A tyrosine on a strand of the target, a LytTr DNA-binding domain-containing protein from Paenibacillus, sits at the heart of the site that this 70-residue minibinder covers.

Target sequence: MNAAERERNVYEEFDVVRDILYFRVGAHHLVSFHGRNYNIKRRMSADQIRKLTADAHFFKVSSDCYVNLGKVDAIRDGIVVFRVPGADGKQIVISRRKRNQLQTLLQNRNQGTAS

Starting binder: DALKKIKKLKDYFEKNGFDATIKEDDDSISLTATRTDGDIEITFFIYVKKSASALWLYTPNGKAYRIPLD

Predicted starting complex, target first:
Amino acid sequence: MNAAERERNVYEEFDVVRDILYFRVGAHHLVSFHGRNYNIKRRMSADQIRKLTADAHFFKVSSDCYVNLGKVDAIRDGIVVFRVPGADGKQIVISRRKRNQLQTLLQNRNQGTAS
Amino acid sequence: DALKKIKKLKDYFEKNGFDATIKEDDDSISLTATRTDGDIEITFFIYVKKSASALWLYTPNGKAYRIPLD
């Protein structure tokens, strides 16, 4: 493995569960992963997308959008809010029904948080 | 002094194969840097108010960098 391949692999080998705030599944198997100040777009196979969207670390908030449960800070006024140091932009609008579902998952994640 | 630091960051991205563009408004500066490696497109978005003392840069490999602007 040469240095050029090592550098490309760094950009290709990101940890979705650890680092990605949310992802969207677009047309033609194009998936966009949204970090704190970066976006990675890549084409993925149908099987890869199935594994990604079935992962319990993510919650489907709309037809194409999945939020990382470990990265959600709060739900405020119908908006999913992620904690981002010095930034205020990773908010996803969520319906009332999806909000109730997400709130329950967040309470179960935190253990001992009464609601 | 924020603009000077953002111009240096733009130069850094360009040396690493990114197409980078700075936009300056009255009170803010933004930098967008995009690189395509095969079937992967990576875009960094950096937005800072000119009054800011620092910015945070997060990367896909989990590292975070705090860049002072003063």
């Amino acid at each position: 493995m040469n240095a050029a391949e090592r550098e490309r692999n760094v950009y290709e080998e990101f940890d979705v569960v650890r680092d990605i705030l949310y992802f969207r599944v677009g047309a033609h198997h194009l998936v966009s992963f949204h970090g704190r100040n970066y976006n990675i777009k890549r084409r993925m196979s149908a099987d890869q997308i199935r594994k990604l969207t079935a992962d319990a670390h993510f919650f489907k908030v709309s037809s194409d959008c999945y939020v990382n449960l470990g990265k959600v800070d709060a739900i405020r006024d119908g908006i999913v809010v992620f904690r981002v140091p010095g930034a205020d932009g990773k908010q996803i609008v969520i319906s009332r029904r999806k909000r109730n579902q997400l709130q329950t998952l967040l309470q179960n994640r935190n253990q001992g948080t009464a609601s | 002094d924020a603009l000077k630091k953002i111009k240096k960051l733009k130069d850094y991205f360009e040396k690493n194969g990114f197409d980078a563009t700075i936009k300056e408004d009255d009170d803010s500066i933004s930098l967008t840097a995009t690189r395509t490696d095969g079937d992967i497109e990576i875009t960094f978005f950096i937005y800072v108010k000119k009054s800011a003392s620092a910015l945070w840069l997060y990367t896909p490999n989990g590292k975070a960098y705090r860049i002072p602007l003063d």

Every structure and outcome here is computed, by predicting the complex and assessing its interface, and none is measured.

At the start, Glu41, Thr43 and Phe45 on binder strand 3 form backbone hydrogen bonds with target Lys41, Asn39 and Asn37. Binder Phe44, Phe45 and Pro60 surround the central tyrosine, target Tyr38. Mutations always refer to the binder and are made on the current lead, initially the starting design.

What happens with Ile42 to Val on strand 3, plus Leu57 to His and Thr59 to Glu on strand 4?

Result: The design is predicted to weaken binding and is dropped. Val42 still meets target Tyr11 and Ile40, and Glu59, like the threonine, only grazes target Tyr38. His57 and the binder's Gly62 gain hydrogen bonds to target Asn37 and Asp19, respectively, so the contacts do not explain the loss.

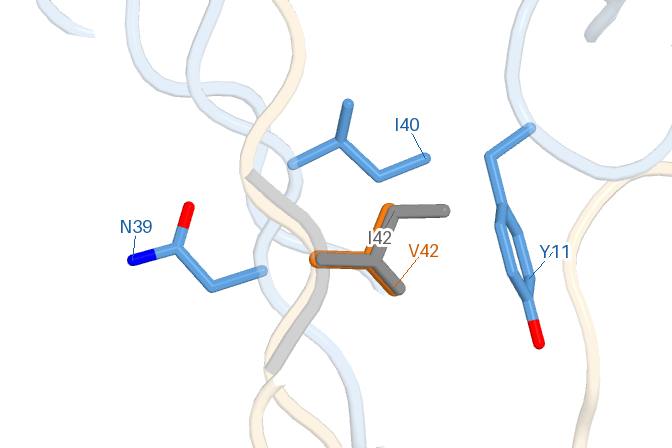
Ile42 to Val, with the old side chain gray, the new one orange, and target Tyr11, Asn39 and Ile40 blue. Each close-up shows one of several predicted models, with close polar atoms joined by dashes; the description keeps to bonds found in a majority of the models.

How do Thr43 to Leu and Phe44 to Tyr on strand 3 fare with the loop mutation Asn61 to Lys?

Result: They are predicted to destabilize the complex greatly. The original residues touch target Asn39, Tyr38, Val10 and Arg18, but the variant cannot be placed reliably. Repulsion between Lys61 and target Arg18 is one possible cause.

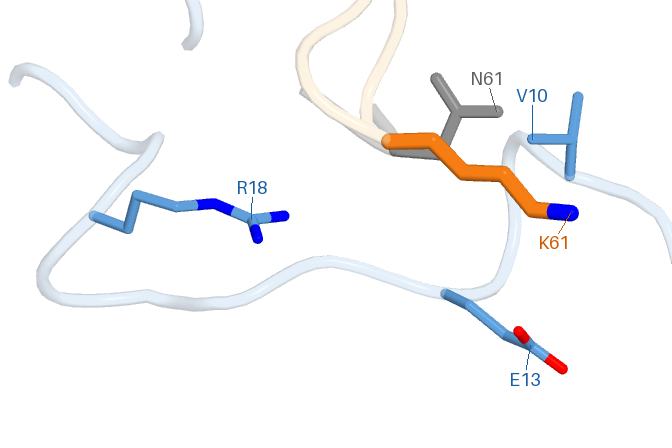
Asn61 to Lys, beside target Val10, Glu13 and Arg18.

What does Arg35 to Leu, on strand 2, do alone?

Result: This mutation is predicted to weaken binding sharply. Arg35 only brushes target Arg8 and Tyr11, yet with leucine no dependable binding mode emerges. Such light contacts do not account for so large an effect.

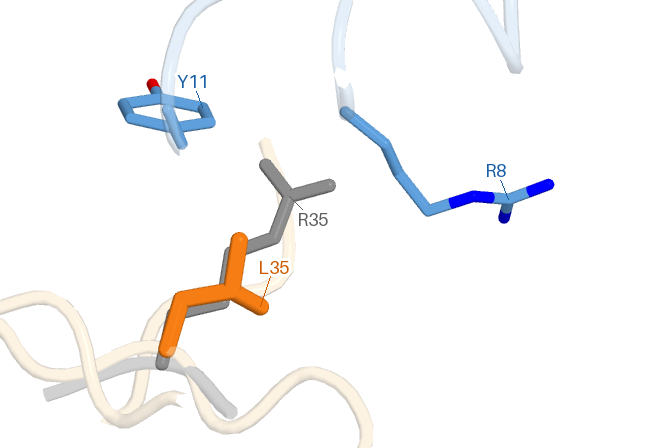
Arg35 to Leu, overlaid on the earlier pose with target Arg8 and Tyr11.

What follows from Tyr12 to Ile in helix 1, Phe44 to Tyr and Asn61 to Asp?

Result: Binding is predicted to strengthen, and this design becomes the current lead. Tyr44 keeps the ring contact with target Tyr38 and adds packing and a hydrogen bond to target Glu7, as its hydroxyl allows. Asp61 preserves the contacts with target Val10 and Arg18, and Ile12 comes just within reach of target Ala4.

Binder Ile42 also gains target Tyr38, and binder Phe45 gains target Ala87. Tyr44 appears in the poorer Lys61 design too, so an acid near target Arg18 may matter, though no mutation is isolated.

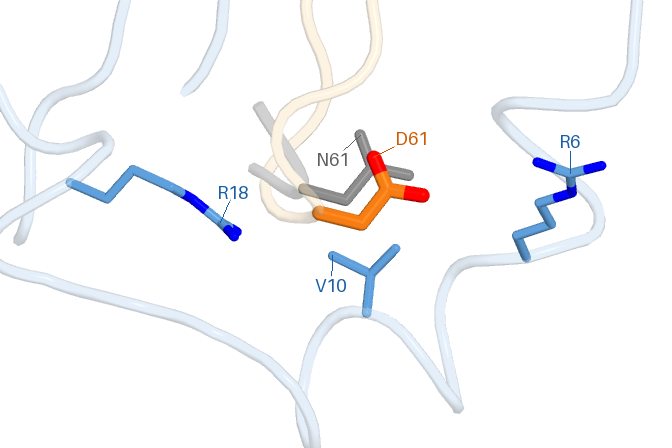
Asn61 to Asp, beside target Arg6, Val10 and Arg18.

How does the complex respond to Lys7 to Glu in helix 1, with Asp25 to Glu and Gly38 to Tyr in loops?

Result: The combination is predicted to destabilize it severely. None of the replaced residues touches the target consistently, so lost contacts cannot explain why the binder's placement becomes uncertain.

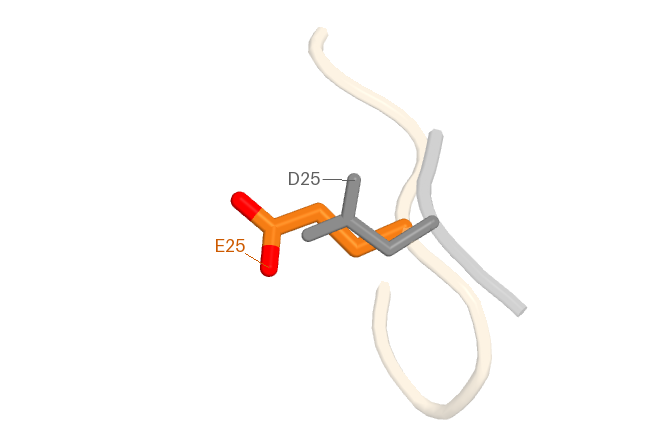
Asp25 to Glu, overlaid on the earlier pose, with no target residue near enough to draw.

And Gly38 to Tyr by itself?

Result: It is predicted to weaken binding greatly, again leaving no trustworthy placement, so it could account for the preceding loss. Glycine permits backbone turns that other residues resist, which may matter to this loop in the current lead.

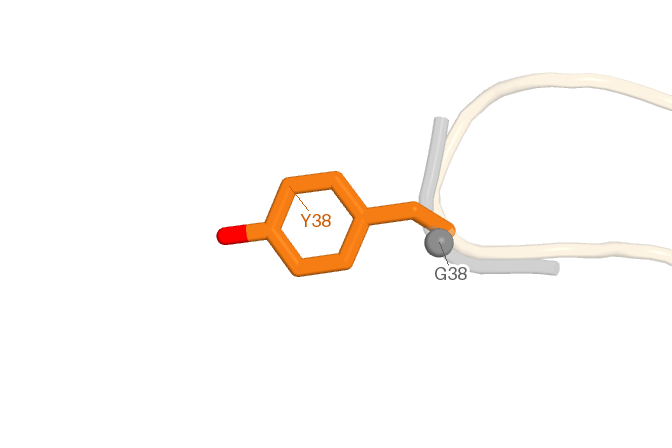
Gly38 to Tyr, overlaid on the earlier pose, with no target residue near enough to draw.

What comes of Ala2 to Val in helix 1, Asp37 to Val on strand 2 and Tyr47 to Lys on strand 3?

Result: The trio is predicted to stabilize the complex and is carried forward as the current lead. Where Asp37 only skims target Arg8, Val37 nestles against Glu7, Arg8 and Tyr11 on the target's helix. Binder positions 2 and 47 have no lasting contact before or after. Valine is therefore the likeliest contributor, plausibly by supplying nonpolar surface and removing a negative charge near target Glu7.

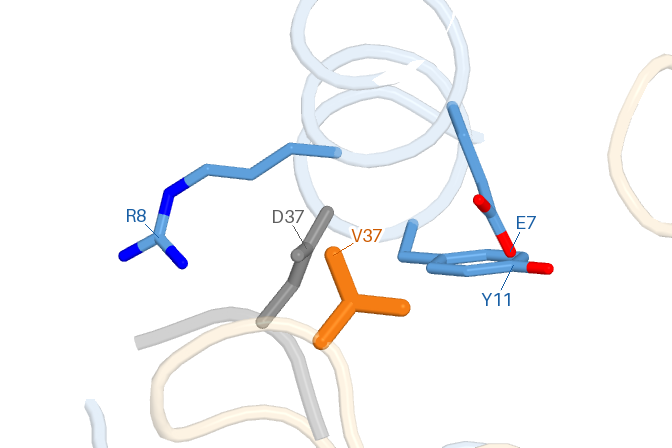
Asp37 to Val, beside target Glu7, Arg8 and Tyr11.

What about Arg35 to Met and Val37 to Met, joined by Ile40 to Arg on strand 3?

Result: These are predicted to weaken binding substantially. Both methionines touch target Tyr11, but the salt bridge that Arg35 makes with target Glu7 in the current lead is gone. Binder Ile40 lies against target Tyr11, Glu12 and Arg42, whereas arginine keeps only Arg42, whose like charge probably repels it. Binder Ile42 and Leu57 also lose packing.

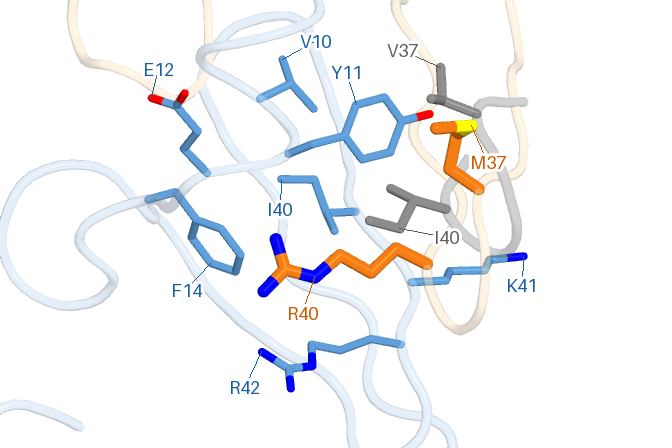
Ile40 to Arg and Val37 to Met, with target residues including Tyr11, Glu12 and Arg42.

Where do Ile40 to Tyr, Leu57 to Ile and Asp61 to Glu take the design?

Result: They are predicted to destabilize the complex. Tyr40 trades target Tyr11, Glu12 and Arg42 for target Ile40. Ile57 loosens the contact with target Asn37, and Glu61 loses target Val10. Even the conservative swaps alter contacts, suggesting that shape matters as well as chemical class.

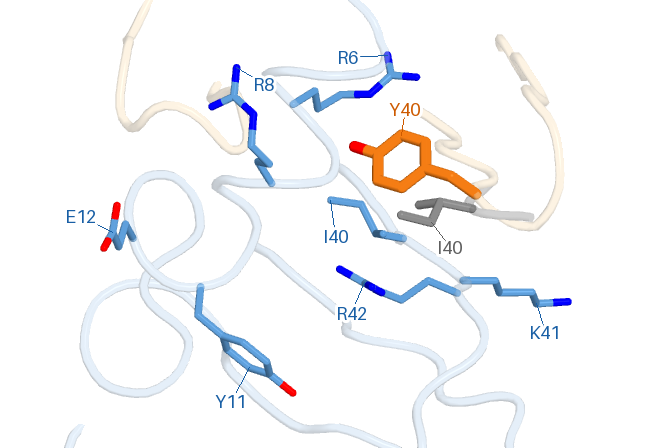
Ile40 to Tyr, with target residues including Tyr11, Glu12, Ile40 and Arg42.

What is the effect of the loop mutation Asp39 to Tyr, with Glu41 to Gln and Leu57 to Glu?

Result: Binding is predicted to weaken drastically. In the current lead, Asp39 and Glu41 form salt bridges with target Arg8 and Lys41, while Leu57 rests on target Asn37. Removing those charge pairs may help explain why the variant finds no convincing position.

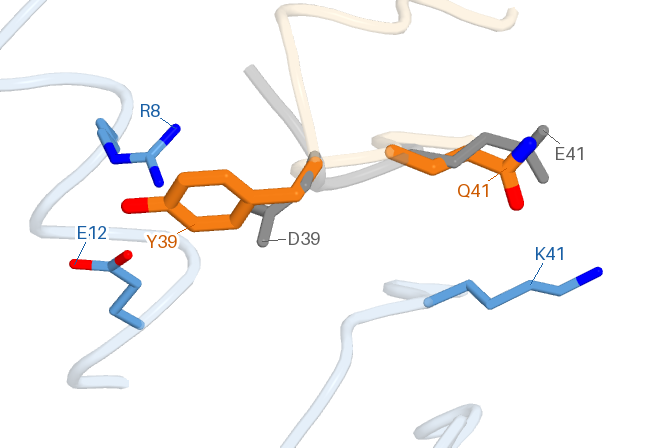
Asp39 to Tyr and Glu41 to Gln, overlaid on the earlier pose with target Arg8, Glu12 and Lys41.

How does a design with Val37 to Glu, Ile40 to Ser and Leu57 to Gly compare?

Result: It is predicted to destabilize the complex heavily, and its docking is uncertain. Nonpolar side chains that cover target Tyr11 and Asn37 give way to polar groups or no side chain, probably stripping away packing. Glu37 may also repel target Glu7.

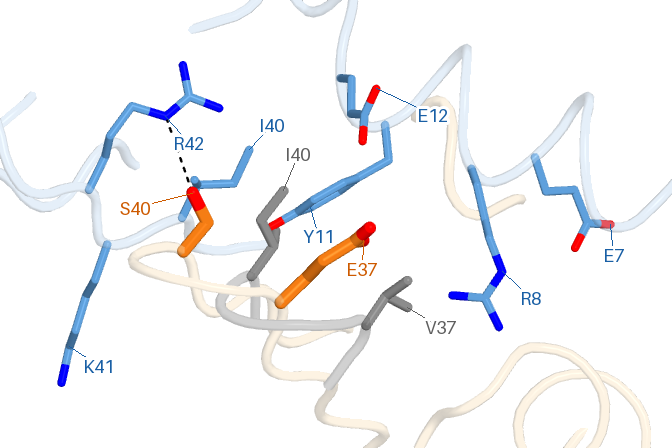
Ile40 to Ser and Val37 to Glu, with target residues including Glu7, Tyr11 and Arg42.

What do Gly38 to Gln, Glu41 to Asp and, on strand 5, Gly62 to Gln do together?

Result: They are predicted to weaken binding. Both glutamines improve on faint glycine contacts, Gln38 hydrogen bonding to target Arg8 and Gln62 leaning on target Arg18. However, the shorter Asp41 keeps only the backbone bond to target Lys41, without the salt bridge, and binder Tyr58 loses packing against target Asn37. These losses may outweigh the gains.

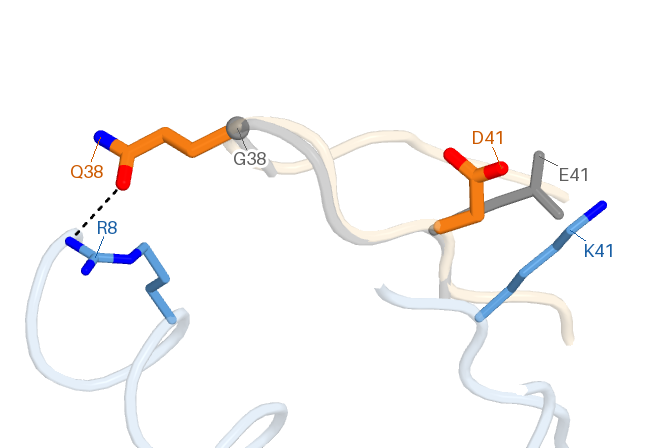
Glu41 to Asp and Gly38 to Gln, beside target Arg8 and Lys41.

How do Asp39 to Glu, Ile42 to Phe and Phe45 to Leu turn out?

Result: The set is predicted to destabilize the complex. Glu39 moves its salt bridge from target Arg8 to Arg43, while Phe42 keeps the isoleucine's partners. Leu45 retains the backbone bond but gives up target Tyr38, Asn39 and Asp88, a surface that a broad ring may cover better.

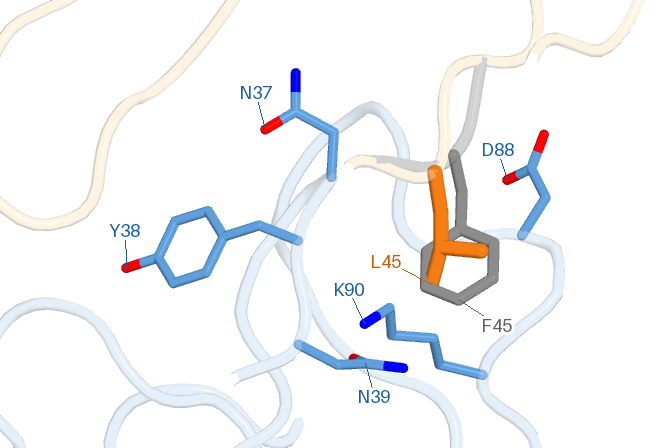
Phe45 to Leu, beside target Asn37, Tyr38, Asn39, Asp88 and Lys90.

What if Phe45 to His accompanies Ile42 to Val and Gly62 to Gln?

Result: This design is predicted to weaken binding. His45 gains a hydrogen bond to target Asn39 but lacks the phenylalanine's packing. The smaller Val42 holds target Tyr11 while losing target Tyr38 and Ile40, and Gln62 has no stable partner. The new polar bond seems a poor exchange for nonpolar coverage.

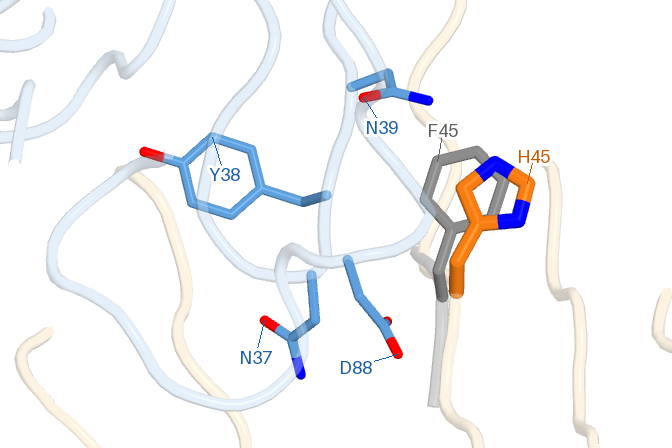
Phe45 to His, beside target Asn37, Tyr38, Asn39 and Asp88.

What happens on combining Asp39 to Tyr, Gly62 to Asp and the loop mutation Pro60 to Glu?

Result: Together they are predicted to destabilize the complex greatly, and no clear binding mode remains. The salt bridge from Asp39 to target Arg8 is removed. Pro60 normally fits against target Tyr11, Tyr38 and Ile40, a largely nonpolar patch likely to disfavor glutamate.

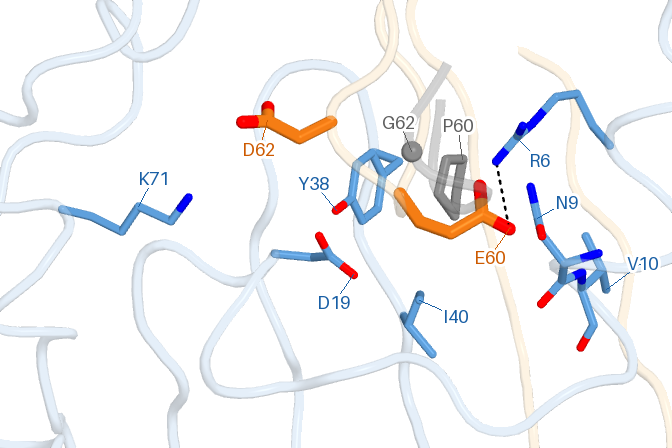
Pro60 to Glu and Gly62 to Asp, with target residues including Asp19, Tyr38 and Ile40.

How does Pro60 to Met fare with Phe45 to Arg and, on strand 4, Trp56 to Thr?

Result: Binding is predicted to weaken severely. Arg45 keeps only its backbone bond to target Asn37, which Thr56 now also bonds, and Met60 exchanges target Tyr11 for Phe14. The binder shifts, and its Arg35, Val37 and Ile40 each lose a contact with the target's helix, suggesting that local changes disturb the wider fit.

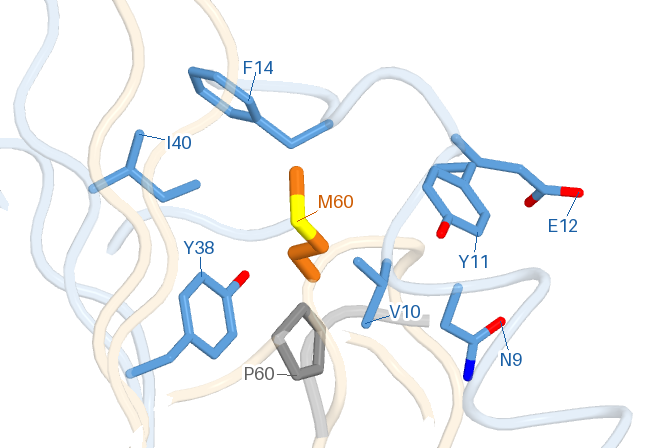
Pro60 to Met, with target residues including Tyr11, Phe14, Tyr38 and Ile40.

What follows from Glu41 to Tyr, Ile42 to Trp and Tyr44 to His, all on strand 3?

Result: These mutations are predicted to destabilize the complex sharply, leaving the binder's position unresolved. Tyr41 cannot form the salt bridge to target Lys41, and His44 offers target Tyr38 a smaller ring. Tryptophan may also be too bulky for the isoleucine's place among target Tyr11, Tyr38 and Ile40.

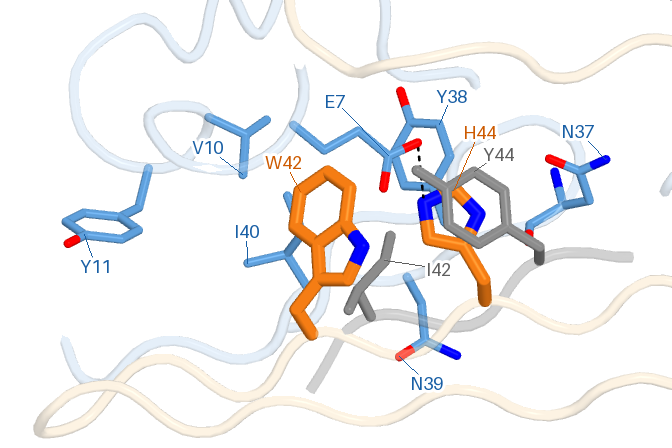
Ile42 to Trp and Tyr44 to His, with target residues including Tyr11, Tyr38 and Ile40.

What does Gly38 to Tyr do alone on the current lead?

Result: Here it is predicted to strengthen binding, and it is kept. Glycine hardly reaches target Arg8, whereas tyrosine lies against it, a common pairing for an aromatic ring. The earlier background, where this mutation fares badly, differs only at binder positions 2, 37 and 47. Neighboring Val37 may now hold the loop where the ring is useful.

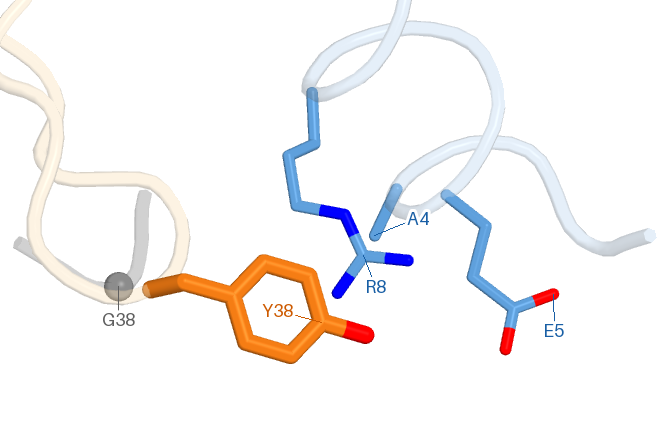
Gly38 to Tyr, beside target Ala4, Glu5 and Arg8.

This last design is the best overall and is predicted to bind far more strongly than the start. It carries Ala2 to Val, Tyr12 to Ile, Asp37 to Val, Gly38 to Tyr, Phe44 to Tyr, Tyr47 to Lys and Asn61 to Asp.

Final binder: DVLKKIKKLKDIFEKNGFDATIKEDDDSISLTATRTVYDIEITYFIKVKKSASALWLYTPDGKAYRIPLD

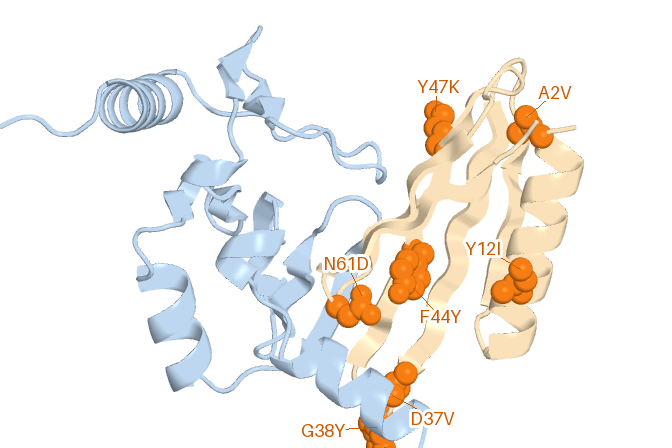
The final complex, with the target pale blue, the binder pale orange and side chains that differ from the start as orange spheres.

The predictions favor a binder that pairs its backbone at positions 41, 43 and 45 with the target's strand and covers the surface around target Tyr11, Tyr38 and Ile40. That cover comes from isoleucines at binder positions 40 and 42, aromatic rings at 44 and 45, and proline at 60, with binder Leu57 and Tyr58 holding target Asn37 and Arg36. Along the target's helix, they favor binder Arg35 opposite target Glu7, a compact nonpolar residue at 37 and, with that valine present, tyrosine at 38 against target Arg8.

The favored designs also retain binder Asp39 and Glu41, although their salt bridges are not evident in the final complex. The changes to avoid, inferred mostly from combined mutations, are charges at binder positions 37, 40, 45, 57 and 60, resizing of the central isoleucines, and trading close nonpolar packing for an extra hydrogen bond.